# Antibody contacts on a Macrococcus glutaredoxin family protein

A phenylalanine projecting from a helix is the landmark of this site on a glutaredoxin family protein from Macrococcus. The binder is an antibody Fv, altered by one replacement at a time, and each mutant is compared with the working design, the best so far. All structures and outcomes here are computed by a predictive model, and none is measured in an experiment.

Target sequence: MKELTLLVGNQCGLCNDAKIQIALAQEDADFAVHEININSDAALEEQYFMSIPVLLHNDVVIQEGHIDFVTILEYLSEN

Starting design: VH: QVQLVQSGAEVKKPGASVKVSCKAFGYTFTDYWIHWVRQAPGQGLEWVGWIHFYKGVTNYAQKFQGRVTMTRDTSISTAYMELSRLRSDDTAVYYCARGSLKRKDEDIWGQGTMVTVSS VL: DIQMTQSPSSVSASVGDRVTIACRASESIRNPLNWYQQRPGKAPQLLIYAASSLQSGVPSRFSGSGSGTDFTLTINSLQPEDFATYYCQQYYDFPYTFGGGTKLEIK

Backbone model:
Amino acid sequence: MKELTLLVGNQCGLCNDAKIQIALAQEDADFAVHEININSDAALEEQYFMSIPVLLHNDVVIQEGHIDFVTILEYLSEN
Amino acid sequence: QVQLVQSGAEVKKPGASVKVSCKAFGYTFTDYWIHWVRQAPGQGLEWVGWIHFYKGVTNYAQKFQGRVTMTRDTSISTAYMELSRLRSDDTAVYYCARGSLKRKDEDIWGQGTMVTVSS
Amino acid sequence: DIQMTQSPSSVSASVGDRVTIACRASESIRNPLNWYQQRPGKAPQLLIYAASSLQSGVPSRFSGSGSGTDFTLTINSLQPEDFATYYCQQYYDFPYTFGGGTKLEIK
């Protein structure tokens, strides 16, 4: 089972939709998601504060900002 | 080519319910969202909520929680919005839209359905 | 909810004029912002998405700019078909709220 990482933040309206999209993808694919809040880590905040939400697999960015479940499923079918 | 056609105008009394339909014509899609937006006479646009057409997952504006139900029947390519416990300030044109919020090439709106709530 | 405030509420202009319409969000929304045009008796039509990206088939005289809280729609060299009501909408967070609209009328 693949494990993806979702980078989120405290003031992140787009993160609300990203979580819905991940849940929709999980209805059709078997994977886990680990959330990391970037606001507790200065290096992550500096790197990602304008990009969140960011969905990663093994440090590869699948999507950022606007995340959709179709792209997640396509990624998982190819990787 | 792709077209959304809505049911006809409705006149209702306060306390009643209304169910507006939105039928899609064109190619079958595996991923699309139907948004519902309303517009009171002479007023601006108000987002009511969305439904994912195939998955049936919904999201409603808090203002409508408990009064609105969005459903769909995939076998006839039709989405529905039902609004209950109607009051006079629910008088509006109700639009369905397959929207651009995530996909720019999908800005398609129904013609609107006038719902009038009067005693 | 994120409140969207449009100004002006109406504007009178002549064919050939340049018009600027403003939209302000009650909190930072970065760039998920749509602009719609609505002609009388018609459904809205998308002009601009992501604050500045022109929808397919929309004339280049339309442009959008801004990010964060302050956004503008600019129409260069108005045409007769541009007299309509314009709405901004944020899609940063639910509910996806609209501005109050700006009616563009012929002078």

Binder residues carry H: for the heavy chain or L: for the light chain, while target residues have no prefix. Numbering runs sequentially along each chain and follows no antibody scheme.

## Mutant 1

The first mutant has asparagine in place of L:Arg30, a CDR-L1 residue that hydrogen-bonds to the backbone of Met50 and Ile52. Predicted affinity decreases sharply, and no reliable pose emerges. Asparagine is probably too short to reach that backbone.

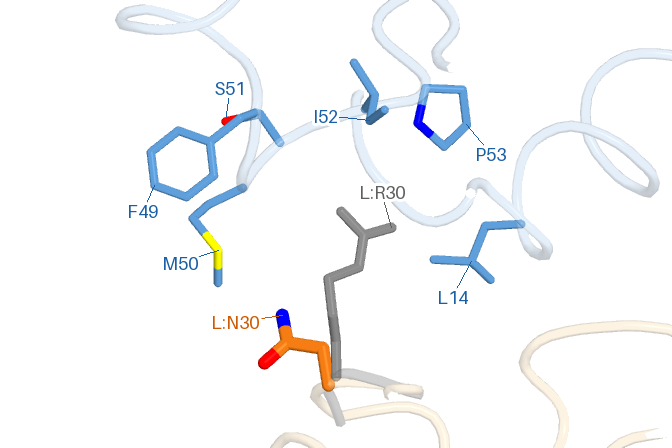
Asparagine (orange) in place of L:Arg30 (gray), overlaid on the earlier pose, with target residues including Met50 and Ile52 in blue. Each close-up shows one of several predicted models, with close polar atoms joined by dashes; only those that persist from model to model count as bonds in the text.

## Mutant 2

In CDR-L3, tyrosine stands in place of L:Phe94, which rests against Asp17 and Ile20. Predicted affinity is far lower. The modelled complex is uncertain, but the added hydroxyl may fit poorly where the plain ring sits.

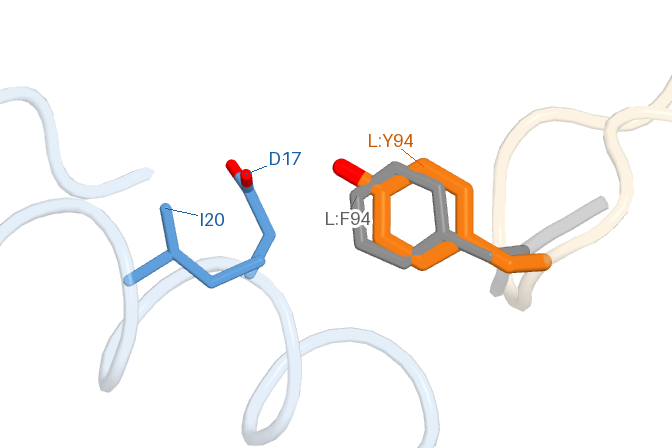
Tyrosine in place of L:Phe94, overlaid beside Asp17 and Ile20.

## Mutant 3

Tyrosine goes in place of L:Asp93, a CDR-L3 residue that touches Gly13 and hydrogen-bonds to Asn16. A large decrease in predicted affinity follows, with no dependable placement of the binder. A bulky ring plausibly crowds this close approach and forfeits the hydrogen bond.

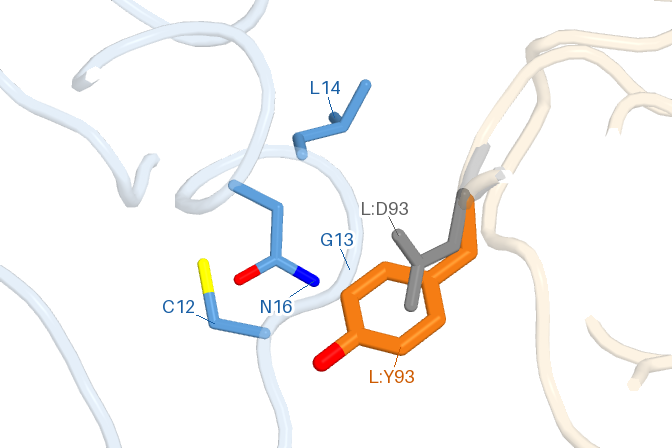
Tyrosine in place of L:Asp93, overlaid beside Gly13 and Asn16.

## Mutant 4

This mutant carries tyrosine in place of H:Lys102, which lies against His66 from CDR-H3. Predicted affinity is much lower, and the pose is unresolved. Either the lost charge or the rigid ring could be responsible.

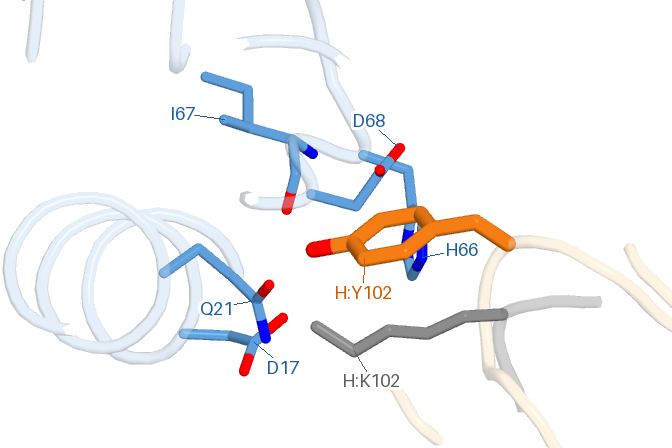
Tyrosine in place of H:Lys102, overlaid near His66, Ile67 and Asp68.

## Mutant 5

Serine in place of H:Lys102 puts a small side chain at the same His66 contact. Predicted affinity decreases steeply, without a trustworthy pose. Since both large and small neutral residues fare badly, lysine's charge or flexible reach probably matters.

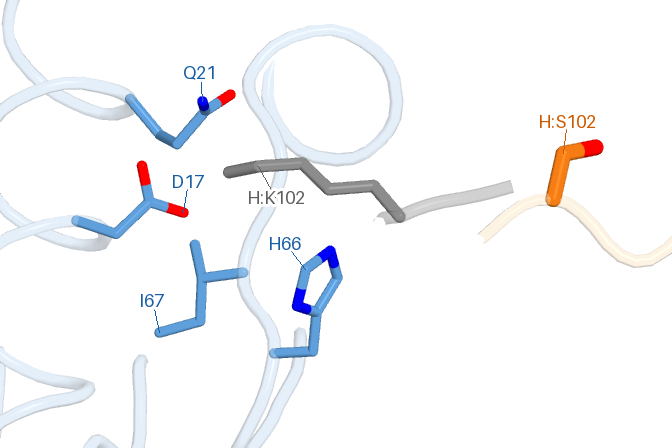
Serine in place of H:Lys102, overlaid near His66 and Ile67.

## Mutant 6

CDR-H1 receives tyrosine in place of H:Trp33, which leans on Leu24. Predicted affinity increases greatly, and this mutant becomes the working design. H:Tyr33 exchanges the Leu24 contact for a hydrogen bond to Gln21, suggesting that a smaller ring with a polar tip better suits this part of the helix.

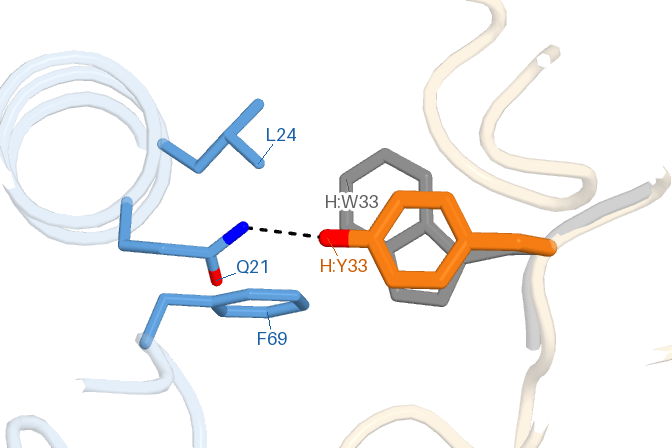
Tyrosine in place of H:Trp33, with Gln21, Leu24 and Phe69.

## Mutant 7

With H:Tyr33 present, tyrosine is again put in place of L:Asp93, which still contacts Gly13 and Asn16. Predicted affinity is far lower, and no convincing complex forms in the model. The heavy-chain gain evidently cannot offset this light-chain replacement.

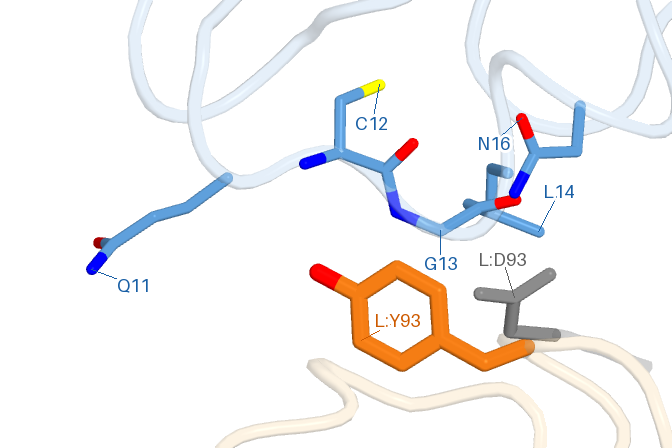
Tyrosine in place of L:Asp93, overlaid near Gln11, Gly13 and Asn16.

## Mutant 8

Here tryptophan sits in place of L:Tyr96, a CDR-L3 residue that only grazes Asp17. The result is a large decrease in predicted affinity. Tryptophan finds no lasting target contact, and L:Phe94 loses its packing against Ile20, so the larger ring may disturb the loop.

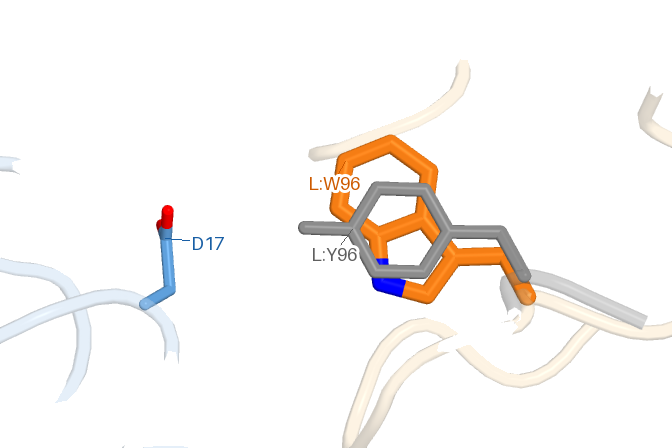
Tryptophan in place of L:Tyr96, with Asp17.

## Mutant 9

Arginine is introduced in place of H:Lys104, a CDR-H3 residue with no consistent target contact at this stage. Predicted affinity is essentially unchanged, and the working design keeps lysine. Arginine forms a salt bridge with Asp17 and a hydrogen bond to the Ile67 backbone, while H:Lys102 gains a salt bridge with Asp68. These contacts do not explain the flat result, though the cost of stripping water from charged groups may offset them.

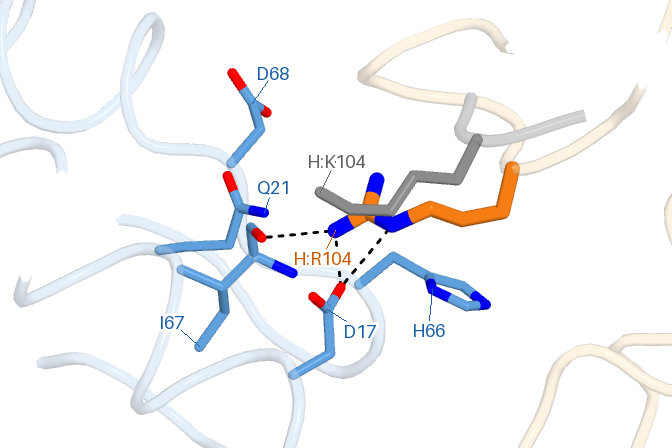
Arginine in place of H:Lys104, with Asp17, Ile67 and Asp68.

## Mutant 10

Also in CDR-H3, lysine goes in place of H:Leu101, which packs against Phe69. Predicted affinity decreases heavily, leaving the pose in doubt. A charged side chain is likely a poor substitute for leucine beside this hydrophobic ring.

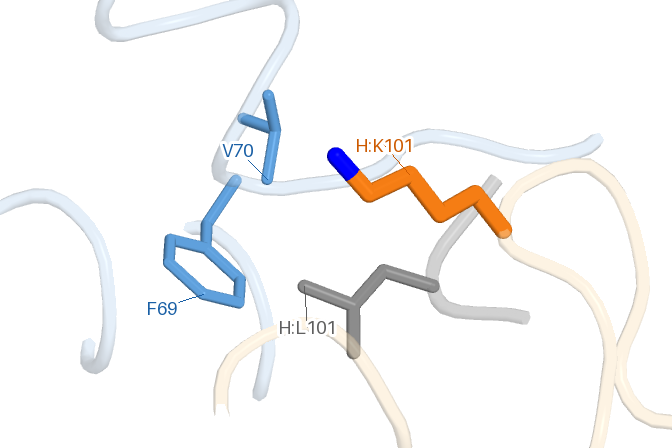
Lysine in place of H:Leu101, overlaid beside Phe69 and Val70.

## Mutant 11

Histidine in place of L:Asp93 alters the partner of Gly13 and Asn16. Predicted affinity is much lower, with no reliable structure to inspect. Like tyrosine, histidine adds a ring and removes the negative charge, so size, charge or both may account for the loss.

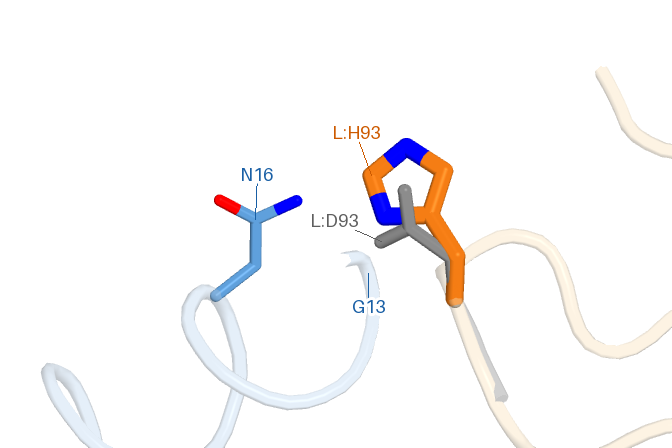
Histidine in place of L:Asp93, overlaid beside Gly13 and Asn16.

## Mutant 12

This replacement puts histidine in place of L:Arg30, the hydrogen-bond donor to the Met50 and Ile52 backbone. Predicted affinity decreases sharply, and the binder's placement is uncertain. Histidine can donate hydrogen bonds but presumably lacks the necessary reach.

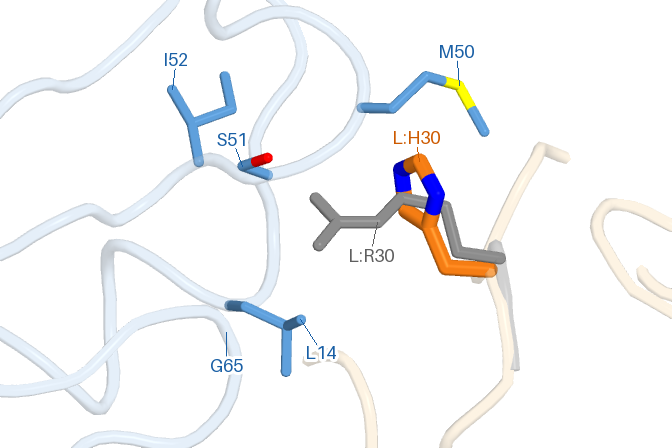
Histidine in place of L:Arg30, overlaid near Met50, Ser51 and Ile52.

## Mutant 13

Phenylalanine stands in place of L:Tyr92 in CDR-L3. The tyrosine lies over Cys12, Gly13 and Leu14, hydrogen-bonds to the backbone of Gln11 and Gly13, and shares a main-chain hydrogen bond with Leu14. Predicted affinity is lower. Phenylalanine keeps that main-chain bond and the packing against Gly13 and Leu14, but loses the other contacts, which points to a useful role for the hydroxyl.

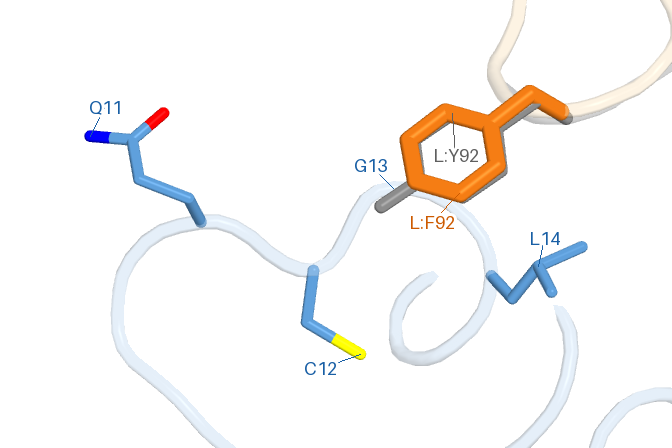
Phenylalanine in place of L:Tyr92, with Gln11, Cys12, Gly13 and Leu14.

## Mutant 14

Asparagine in place of L:Arg30 returns, now alongside H:Tyr33, at the backbone contact with Met50 and Ile52. Predicted affinity is far lower. Asparagine merely brushes Met50 and makes neither hydrogen bond, supporting the idea that length matters here.

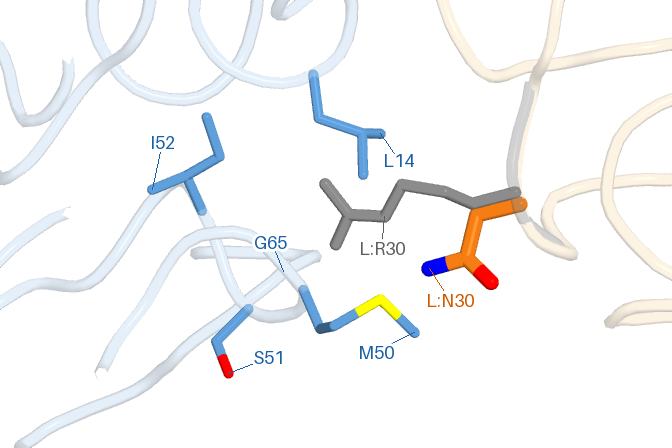
Asparagine in place of L:Arg30, with Met50, Ser51 and Ile52.

## Mutant 15

CDR-L3 takes methionine in place of L:Tyr91, which sits against His66. Predicted affinity is higher, and the replacement joins the working design. Methionine itself only skims Leu14, but H:Lys104 now packs against Leu14 and His66, while L:Pro32 loses its Leu14 contact. The benefit may be indirect, with a slimmer side chain letting CDR-H3 settle against the target.

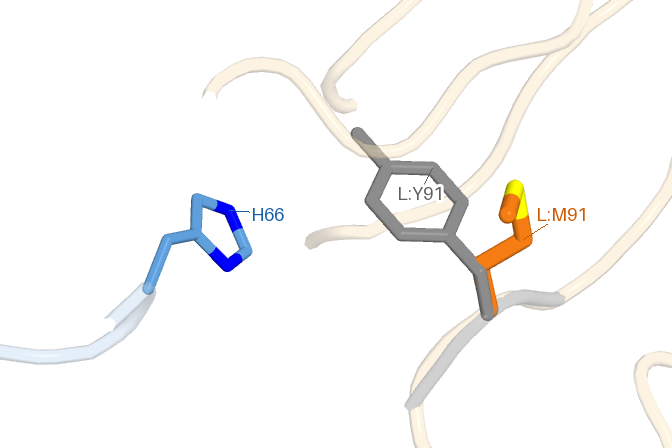
Methionine in place of L:Tyr91, with His66.

## Mutant 16

In CDR-H2, leucine goes in place of H:His52, which contacts Phe69. Predicted affinity increases, and the working design adopts the change. Leucine keeps the Phe69 contact, and the H:Leu101 backbone gains a hydrogen bond to His66. A nonpolar side chain probably suits the phenyl ring better than histidine does.

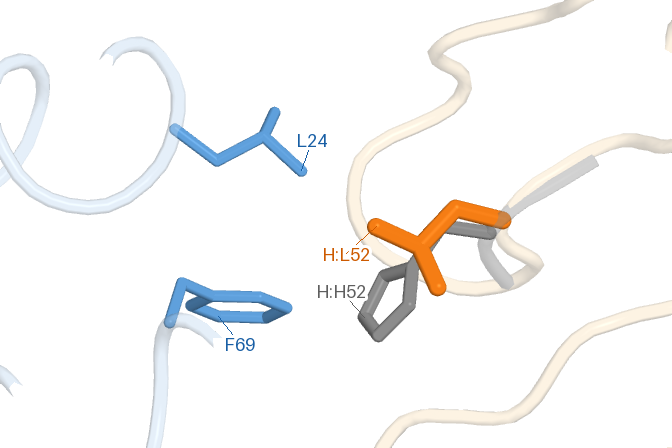
Leucine in place of H:His52, with Leu24 and Phe69.

## The resulting design

The best design overall is mutant 16, combining H:Tyr33, H:Leu52 and L:Met91. Its predicted affinity is far higher than that of the starting design, and its interface is modelled with confidence.

Final design: VH: QVQLVQSGAEVKKPGASVKVSCKAFGYTFTDYYIHWVRQAPGQGLEWVGWILFYKGVTNYAQKFQGRVTMTRDTSISTAYMELSRLRSDDTAVYYCARGSLKRKDEDIWGQGTMVTVSS VL: DIQMTQSPSSVSASVGDRVTIACRASESIRNPLNWYQQRPGKAPQLLIYAASSLQSGVPSRFSGSGSGTDFTLTINSLQPEDFATYYCQQMYDFPYTFGGGTKLEIK

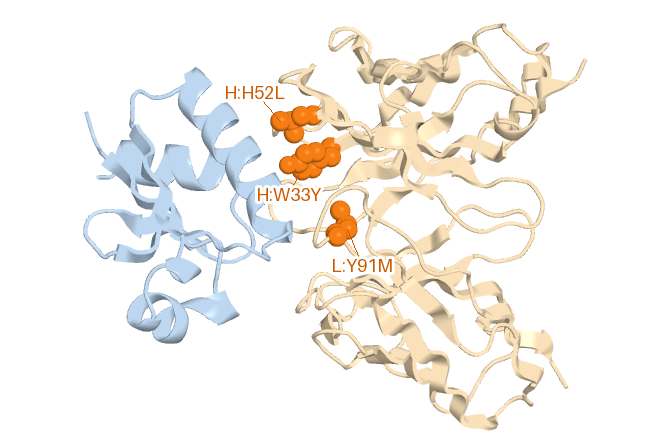
The whole final complex, with the target in pale blue, the binder in pale orange and side chains that differ from the start as orange spheres.

## What this target wants from a binder

Around Phe69, the predictions favor nonpolar side chains: H:Leu52 and H:Leu101 both meet the ring, and the latter also touches Val70. Nearby, they favor H:Tyr33 as a hydrogen-bond partner for Gln21.

On the light chain, they favor the long donor L:Arg30 at the Met50 and Ile52 backbone, the hydroxyl-bearing L:Tyr92 at Gly13, the small acidic L:Asp93 at Asn16, and the plain ring of L:Phe94 against Asp17 and Ile20. Flexible L:Met91 is preferred to tyrosine.

Lysines meet the target's acidic residues in the final model. H:Lys102 pairs with Asp68, and H:Lys104 with Asp17, where arginine does about as well in an earlier background. H:Lys55 bridges to Glu27 and Asp28, and H:Val57 covers Leu24, although no mutant tests either position.

The predictions argue against shortening L:Arg30, putting rings in place of L:Asp93, enlarging L:Phe94 or L:Tyr96, removing the L:Tyr92 hydroxyl, putting lysine in place of H:Leu101, or neutralizing H:Lys102. Extra polar contacts alone do not guarantee higher predicted affinity.